Q: The target is a bacterial type II toxin-antitoxin system PemK/MazF family toxin.

Target sequence: MDIKPGDVVLCEFYFSDFQKSKRRPVVVLKDNLPFDDFVGIPVSSKIEKLNSDESLLESSDIREGTLPKTSKVMVRKTFVISKAVVQKKYGELTESRFQQLHGDFCRYFGCC

Starting minibinder: NDEEYAVSAFPDEETGEALVVPVKSKERALQMFREAKEFLIEQGAKREKILESLEEAIQVLFDNGVISEELKKELEELVRQ

Predicted complex (target, then binder):
């Protein structure tokens, strides 16, 4: 599956027993890593309280697709993920939302 | 070997248990942490933030029993370089 920065993809994650799994959305921050890896930012539907490194992700932030629930992105949890766990693509962030996300990322990591 | 490893964790909304990204070898776990570190450096992230993020991930994996103490030390050495 081809993916690009700004895509919102559904990934399969496992519980610590490596037997049960759940699917969770991930925002693609960078593709074209070695070994078919990519950099992703995990998404959670636990939006009751946002930490300073978290921001909302709403259906209006997605184009050419839809997001099932209002969610949050957690830039502190940015990590490398294998393309092998990607199940489907929900859509892609609007350009303005992706720029905002990258700004939130840089604010947390100090790269601005 | 049939030993499984993991490279990322965040809580499941219903249970609070860690959700992980499994990998098939220690070498792949180390490689993916190296890729994450290199990406953060490329972005200009401050060293203290890189360490905070990656060491938090390592600790969560260890606390949930998905990596050994030996692998935890190897990952910590890698990210602290």
């Amino acid at each position: 599956m081809d993916i690009k920065p700004g895509d919102v993809v559904l990934c399969e994650f496992y519980f610590s027993d490596f037997q049960k799994s759940k699917r969770r959305p991930v925002v693609v921050l960078k593709d074209n890593l070695p070994f078919d890896d990519f950099v992703g930012i995990p998404v959670s539907s636990k939006i009751e309280k946002l930490n300073s490194d978290e921001s909302l992700l709403e259906s209006s932030d997605i184009r050419e697709g839809t997001l099932p629930k209002t969610s949050k992105v957690m830039v502190r949890k940015t990590f490398v993920i294998s393309k092998a766990v990607v199940q489907k693509k929900y859509g892609e962030l609007t350009e303005s939302r992706f720029q905002q996300l990258h700004g939130d990322f840089c604010r947390y990591f100090g790269c601005c | 070997n049939d030993e499984e490893y993991a490279v990322s964790a965040f809580p499941d909304e219903e249970t609070g248990e860690a959700l992980v990204v499994p990998v098939k070898s220690k070498e792949r776990a180390l490689q993916m942490f190296r890729e994450a570190k290199e990406f953060l450096i490329e972005q200009g992230a401050k060293r203290e933030k890189i360490l905070e993020s990656l060491e938090e991930a390592i600790q969560v994996l260890f606390d949930n029993g998905v990596i050994s103490e030996e692998l935890k030390k190897e990952l910590e050495e890698l990210v602290r370089q």

A: All structures here, and all verdicts on whether binding rises, falls or holds, are computed rather than measured.

Q: Does Q43M make the starting design, our first reference, a better binder?

A: No, it is predicted to be about the same. In the binder's first helix, Q43 hydrogen-bonds to target H102 and rests against F105. Methionine gives up the bond but lies against both rings, apparently an even trade.

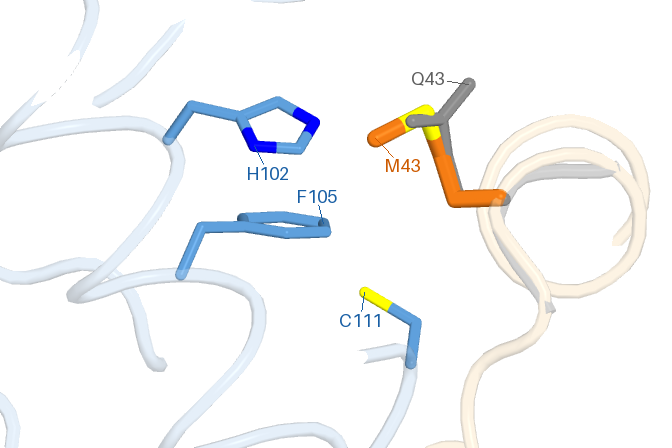
Q43M near target H102 and F105, with the old side chain gray, the new one orange and target residues blue. Here and below, any dashes link polar atoms that lie close in one sampled model; the text follows the consensus of the predictions, so the two can differ.

Q: Does the E35L variant retain less affinity than the reference?

A: No, it is expected to retain about as much. E35, in the same helix, touches target V80 and sits near the like-charged D37. Leucine removes that charge but touches P34 instead of either residue, so any relief may be offset by lost contact.

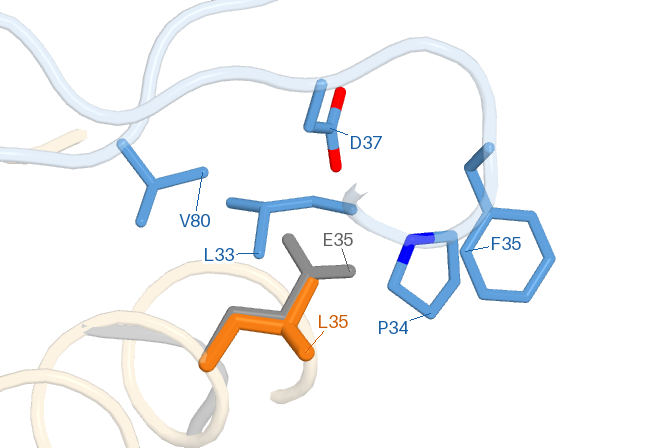
E35L with target P34, D37 and V80.

Q: How does predicted affinity change with F10Q+A18P+A36T?

A: It holds steady. In the binder's first strand, glutamine at 10 keeps target R24 and P42, loses F13 and reaches K77. Position 18, in the second strand, only grazes the target either way. In the first helix, T36 stays against target F79 and adds a hydrogen bond to the V80 backbone. Gains and losses may cancel.

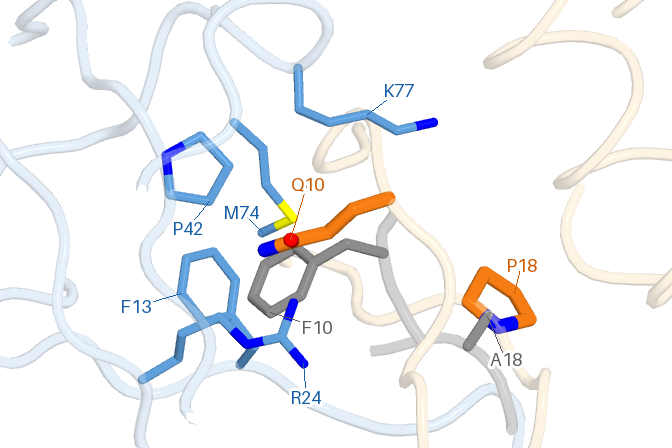
F10Q+A18P with target F13, R24, P42 and K77.

Q: Does Q31E improve binding?

A: No, the prediction is much the same. Both side chains lean from the first helix onto target F35, and their similar shape seems to matter more than the charge.

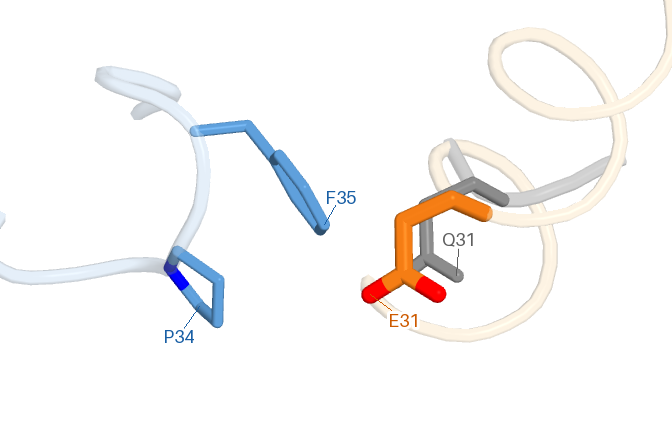
Q31E beside target P34 and F35.

Q: Does F39Y cost any affinity?

A: No, modelled affinity stays level. Either ring, projecting from the first helix, nestles among target L29, K30, V39 and F105. The added hydroxyl finds no hydrogen-bond partner on the target.

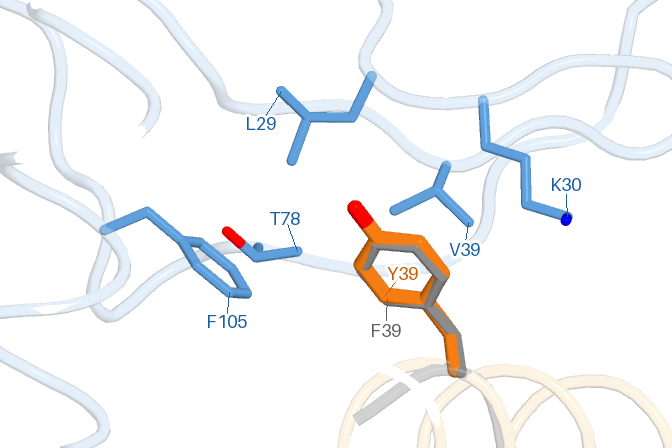
F39Y among target L29, K30, V39 and F105.

Q: What happens to predicted affinity with E14Y?

A: It hardly moves. This binder loop loses a salt bridge to target K22, and tyrosine only brushes K22 and S45. The bridge may be dispensable because binder D12 also pairs with K22.

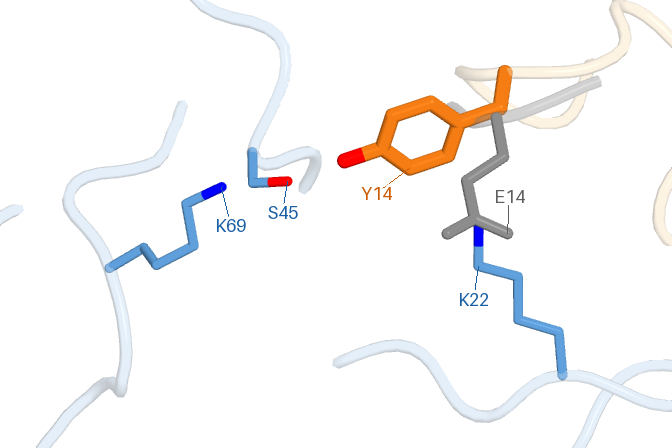
E14Y near target K22 and S45.

Q: Does E4R+A18P+Q43M make a better binder?

A: Yes, it is predicted to, and it becomes the reference. Near the binder's N-terminus, R4 keeps glutamate's contact with target F18 and adds a hydrogen bond to the backbone of target D17. P18 remains marginal, and M43 again trades its hydrogen bond for packing against target H102 and F105. Q43M alone was neutral, so R4's bond is a plausible contributor, but this step cannot apportion credit.

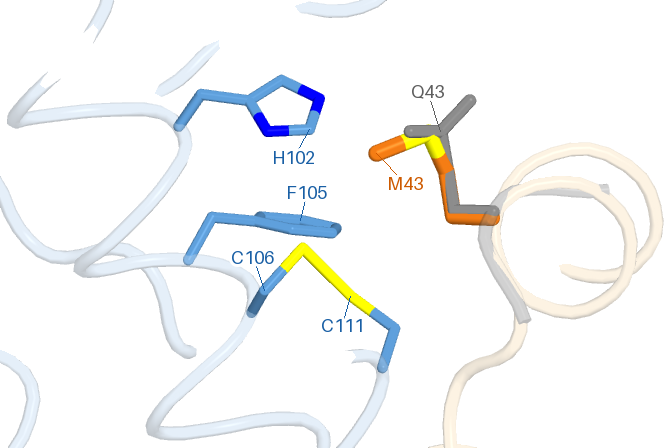
Q43M with target H102 and F105.

Q: Does V66M retain less affinity than this new reference?

A: No, about the same is predicted. Valine and methionine both reach from a binder loop to target S16 and F18, so the extra length finds no new partner.

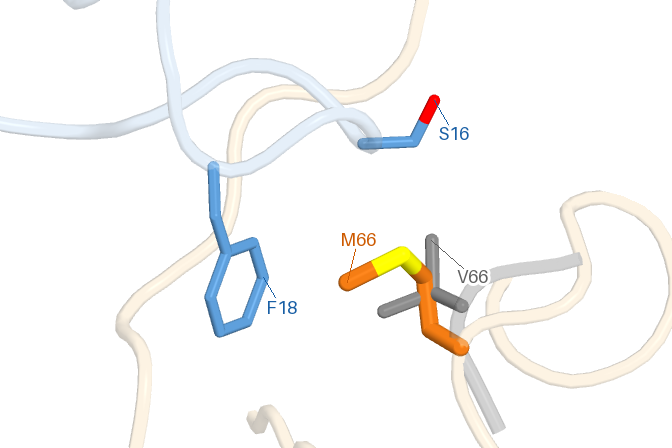
V66M beside target S16 and F18.

Q: Describe the predicted effect of Q31E+E42S+S53V.

A: Affinity holds steady. E31 still touches target F35, while serine at 42 gives up a faint contact with target K30. In the second helix, V53 loses serine's hydrogen bond to the target R76 backbone but sits against R76 and F109, which may compensate.

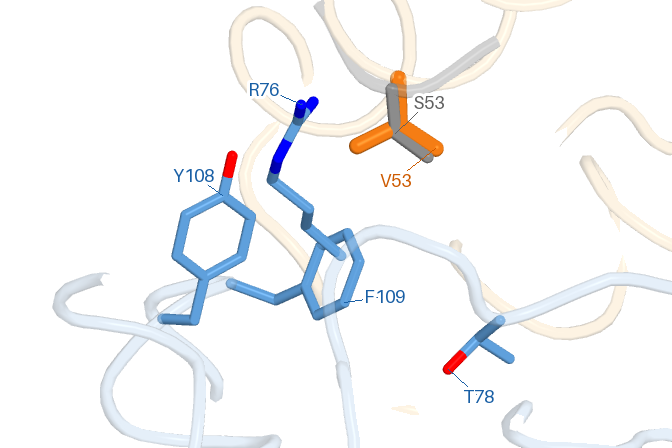
S53V with target R76 and F109.

Q: Does A36T alone make a better binder?

A: Yes, predicted binding improves, and it is carried into the reference. Threonine keeps alanine's contact with target F79, and its hydroxyl can bond to the backbone of V80 in that same target strand. That bond probably helps, though other contacts shift too: binder F10 gains target M74, and binder E13 loses its bond to S44. The earlier neutral combination containing A36T may have masked the benefit through F10Q.

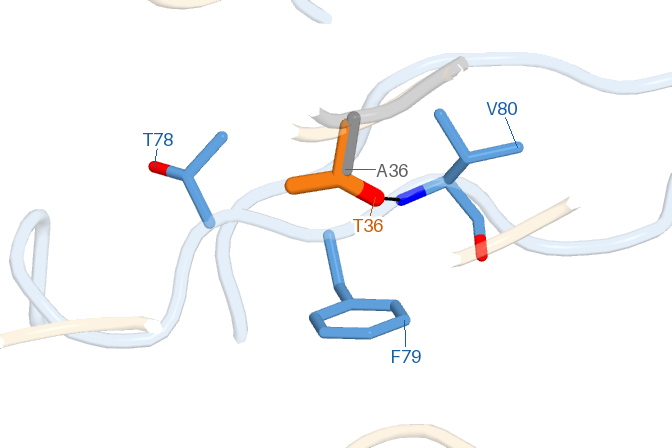
A36T alongside target T78, F79 and V80.

Q: Does the E35Y variant hold less affinity?

A: No, computed affinity is about equal. Tyrosine removes the like charge near target D37, keeps V80 and adds P34. With leucine also neutral here, the repulsion seems to cost little.

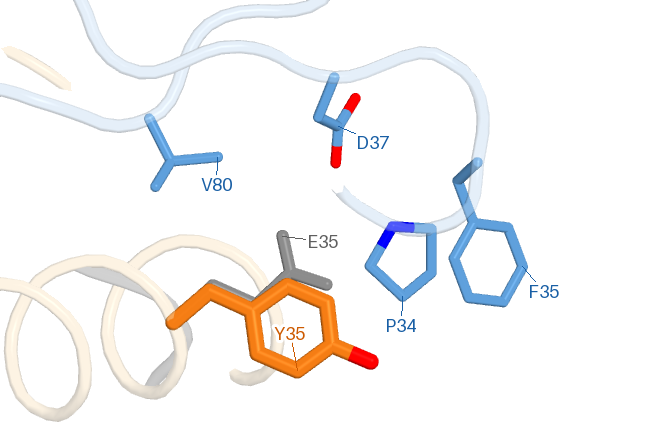
E35Y with target P34, D37 and V80.

Q: How does F10M+E17Q+S53M affect predicted affinity?

A: It falls. Methionine at 10 keeps target F13, R24 and P42 but lacks the ring's contacts with M74 and K77. Q17, in the second strand, still touches target F15. M53 swaps the bond to the target R76 backbone for packing, as valine did in a neutral step. Losing the broad ring is a reasonable suspect, but M53's bulk or Q17's lost charge could also matter.

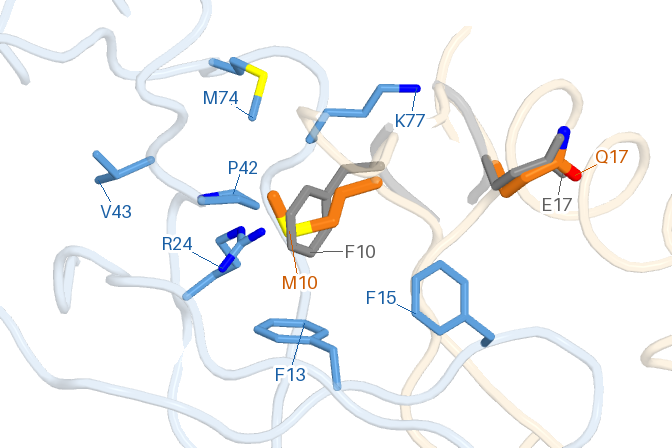
F10M+E17Q with target F13, F15, R24, P42, M74 and K77.

Q: Does K46Q strengthen binding?

A: No, it is predicted to make little difference. This loop between the binder's helices touches target G110 and bonds backbone to backbone with F109, which glutamine does just as lysine does.

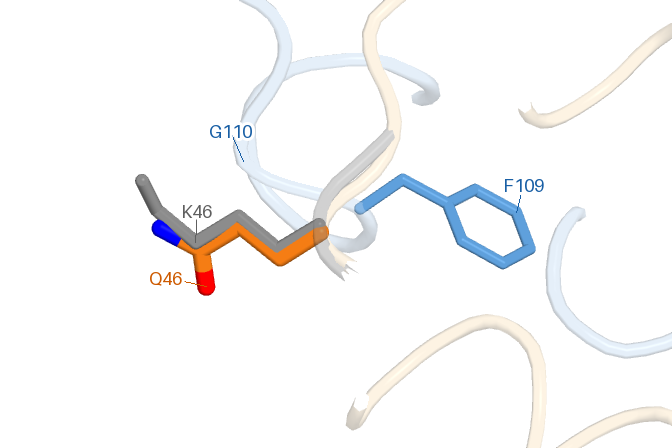
K46Q beside target F109 and G110.

Q: Does R4L+L19Y+R28L retain less affinity than the reference?

A: Yes, far less is predicted. L4 keeps target F18 but loses arginine's backbone bond, which in this reference goes to S16. In the first helix, L28 loses the salt bridge to target D37 and has no lasting contact. In the second strand, Y19 keeps target F13 and F15, reaches K22 and hydrogen-bonds to R24. Meanwhile, binder D12 loses packing against F15 and K22, and binder E13 loses its bridge to R24. Tyrosine may crowd these neighbors, but its effect cannot be separated from the loss of the arginines.

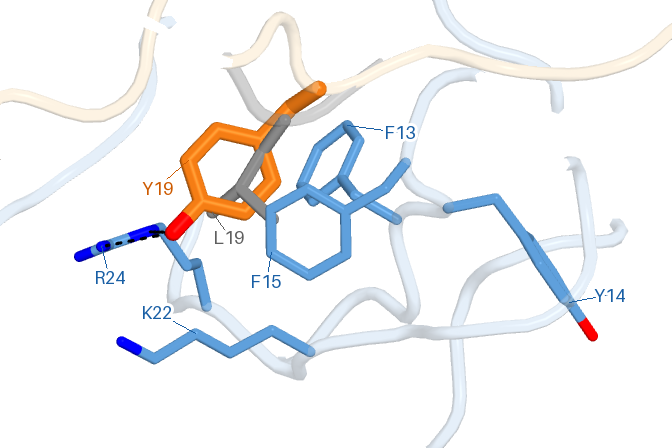
L19Y with target F13, F15, K22 and R24.

Q: What does E56D do to predicted affinity?

A: It leaves it about level. From the second helix, the shorter acid still forms salt bridges with target R76 and K77, suggesting that reach is not limiting.

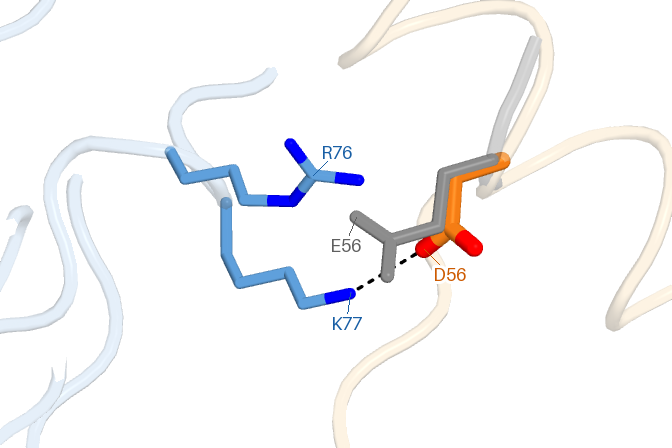
E56D facing target R76 and K77.

Q: Does Q31W make a better binder?

A: No, it is modelled as much the same. Tryptophan keeps target F35 and adds P34, while elsewhere binder E13 trades S45 contacts for K22 and K46. Position 31 appears tolerant of both size and charge.

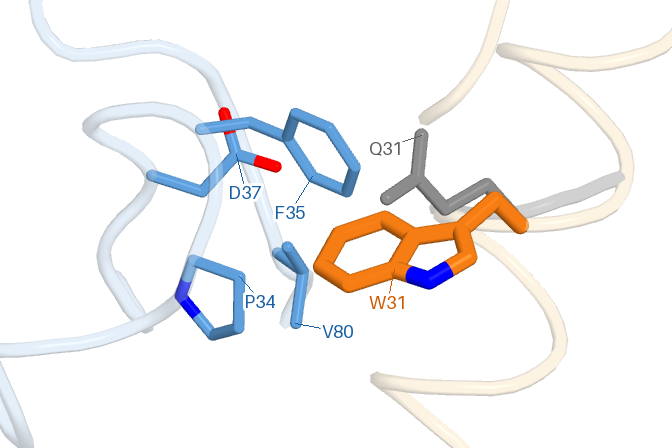
Q31W with target P34 and F35.

Q: Does the A9K variant retain less affinity?

A: Yes, it is predicted to retain less. Alanine, just before the first strand, only grazes target K77. Lysine lies along K77, T78 and F79 and bonds to the T78 backbone, but binder S8 loses F79, F10 loses M74 and R4 loses its bond to S16. The long side chain may displace its neighbors, and it brings positive charge beside target K77.

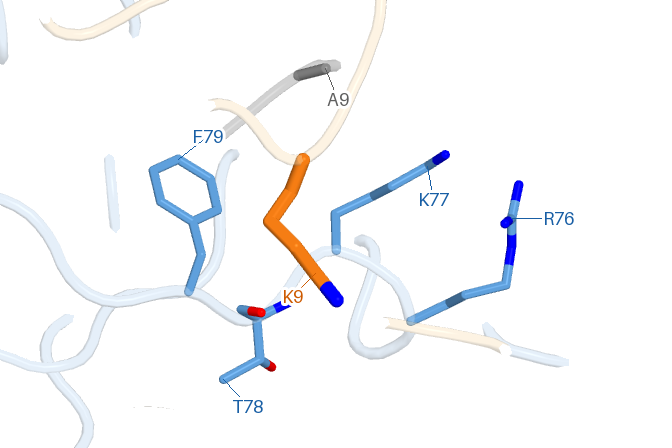
A9K with target R76, K77, T78 and F79.

Q: Which design is best overall?

A: The one carrying E4R+A18P+A36T+Q43M, which is predicted to bind better than the start and has a confidently modelled interface.

Its sequence: NDERYAVSAFPDEETGEPLVVPVKSKERALQMFRETKEFLIEMGAKREKILESLEEAIQVLFDNGVISEELKKELEELVRQ

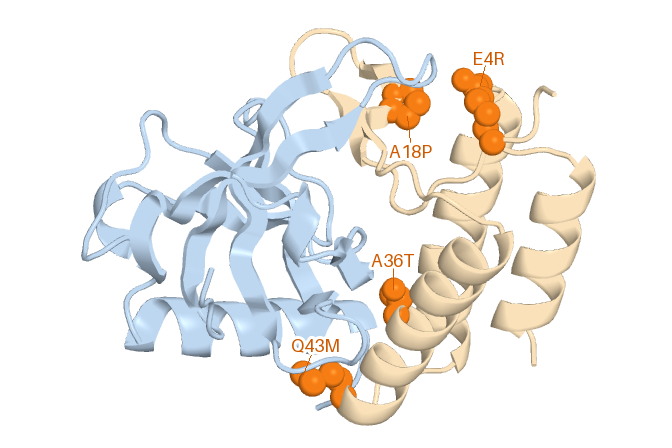
The final complex, with the target pale blue, the binder pale orange and side chains that differ from the start as orange spheres.

Q: What does this target want from a binder?

A: The predictions favor nonpolar cover for its aromatic residues. Binder F33, T36 and L54 surround target F79, while F39, L40 and M43 cover F105, and L19 meets F13 and F15. Position 39 accepts either phenylalanine or tyrosine, and a broad ring at 10 seems worth keeping.

They also favor hydrogen bonds to the target's backbone. Threonine at 36, bonding to V80, is the only mutation that helps by itself. Arginine at 4 may contribute similarly, and binder positions 20 and 46 bond through their own backbones to target Y14 and F109.

The favored design matches charges too, with acids at 12, 13 and 56 facing target K22, R24, R76 and K77, and arginine at 28 facing target D37. Binder positions 14, 31, 35, 46 and 66 tolerate the substitutions tried without a predicted gain.

The predictions argue against lysine at 9, and against the combinations that replace F10 while enlarging 53, or remove the arginines at 4 and 28 while enlarging 19. Extra contacts appear worthwhile only when the neighboring ones survive.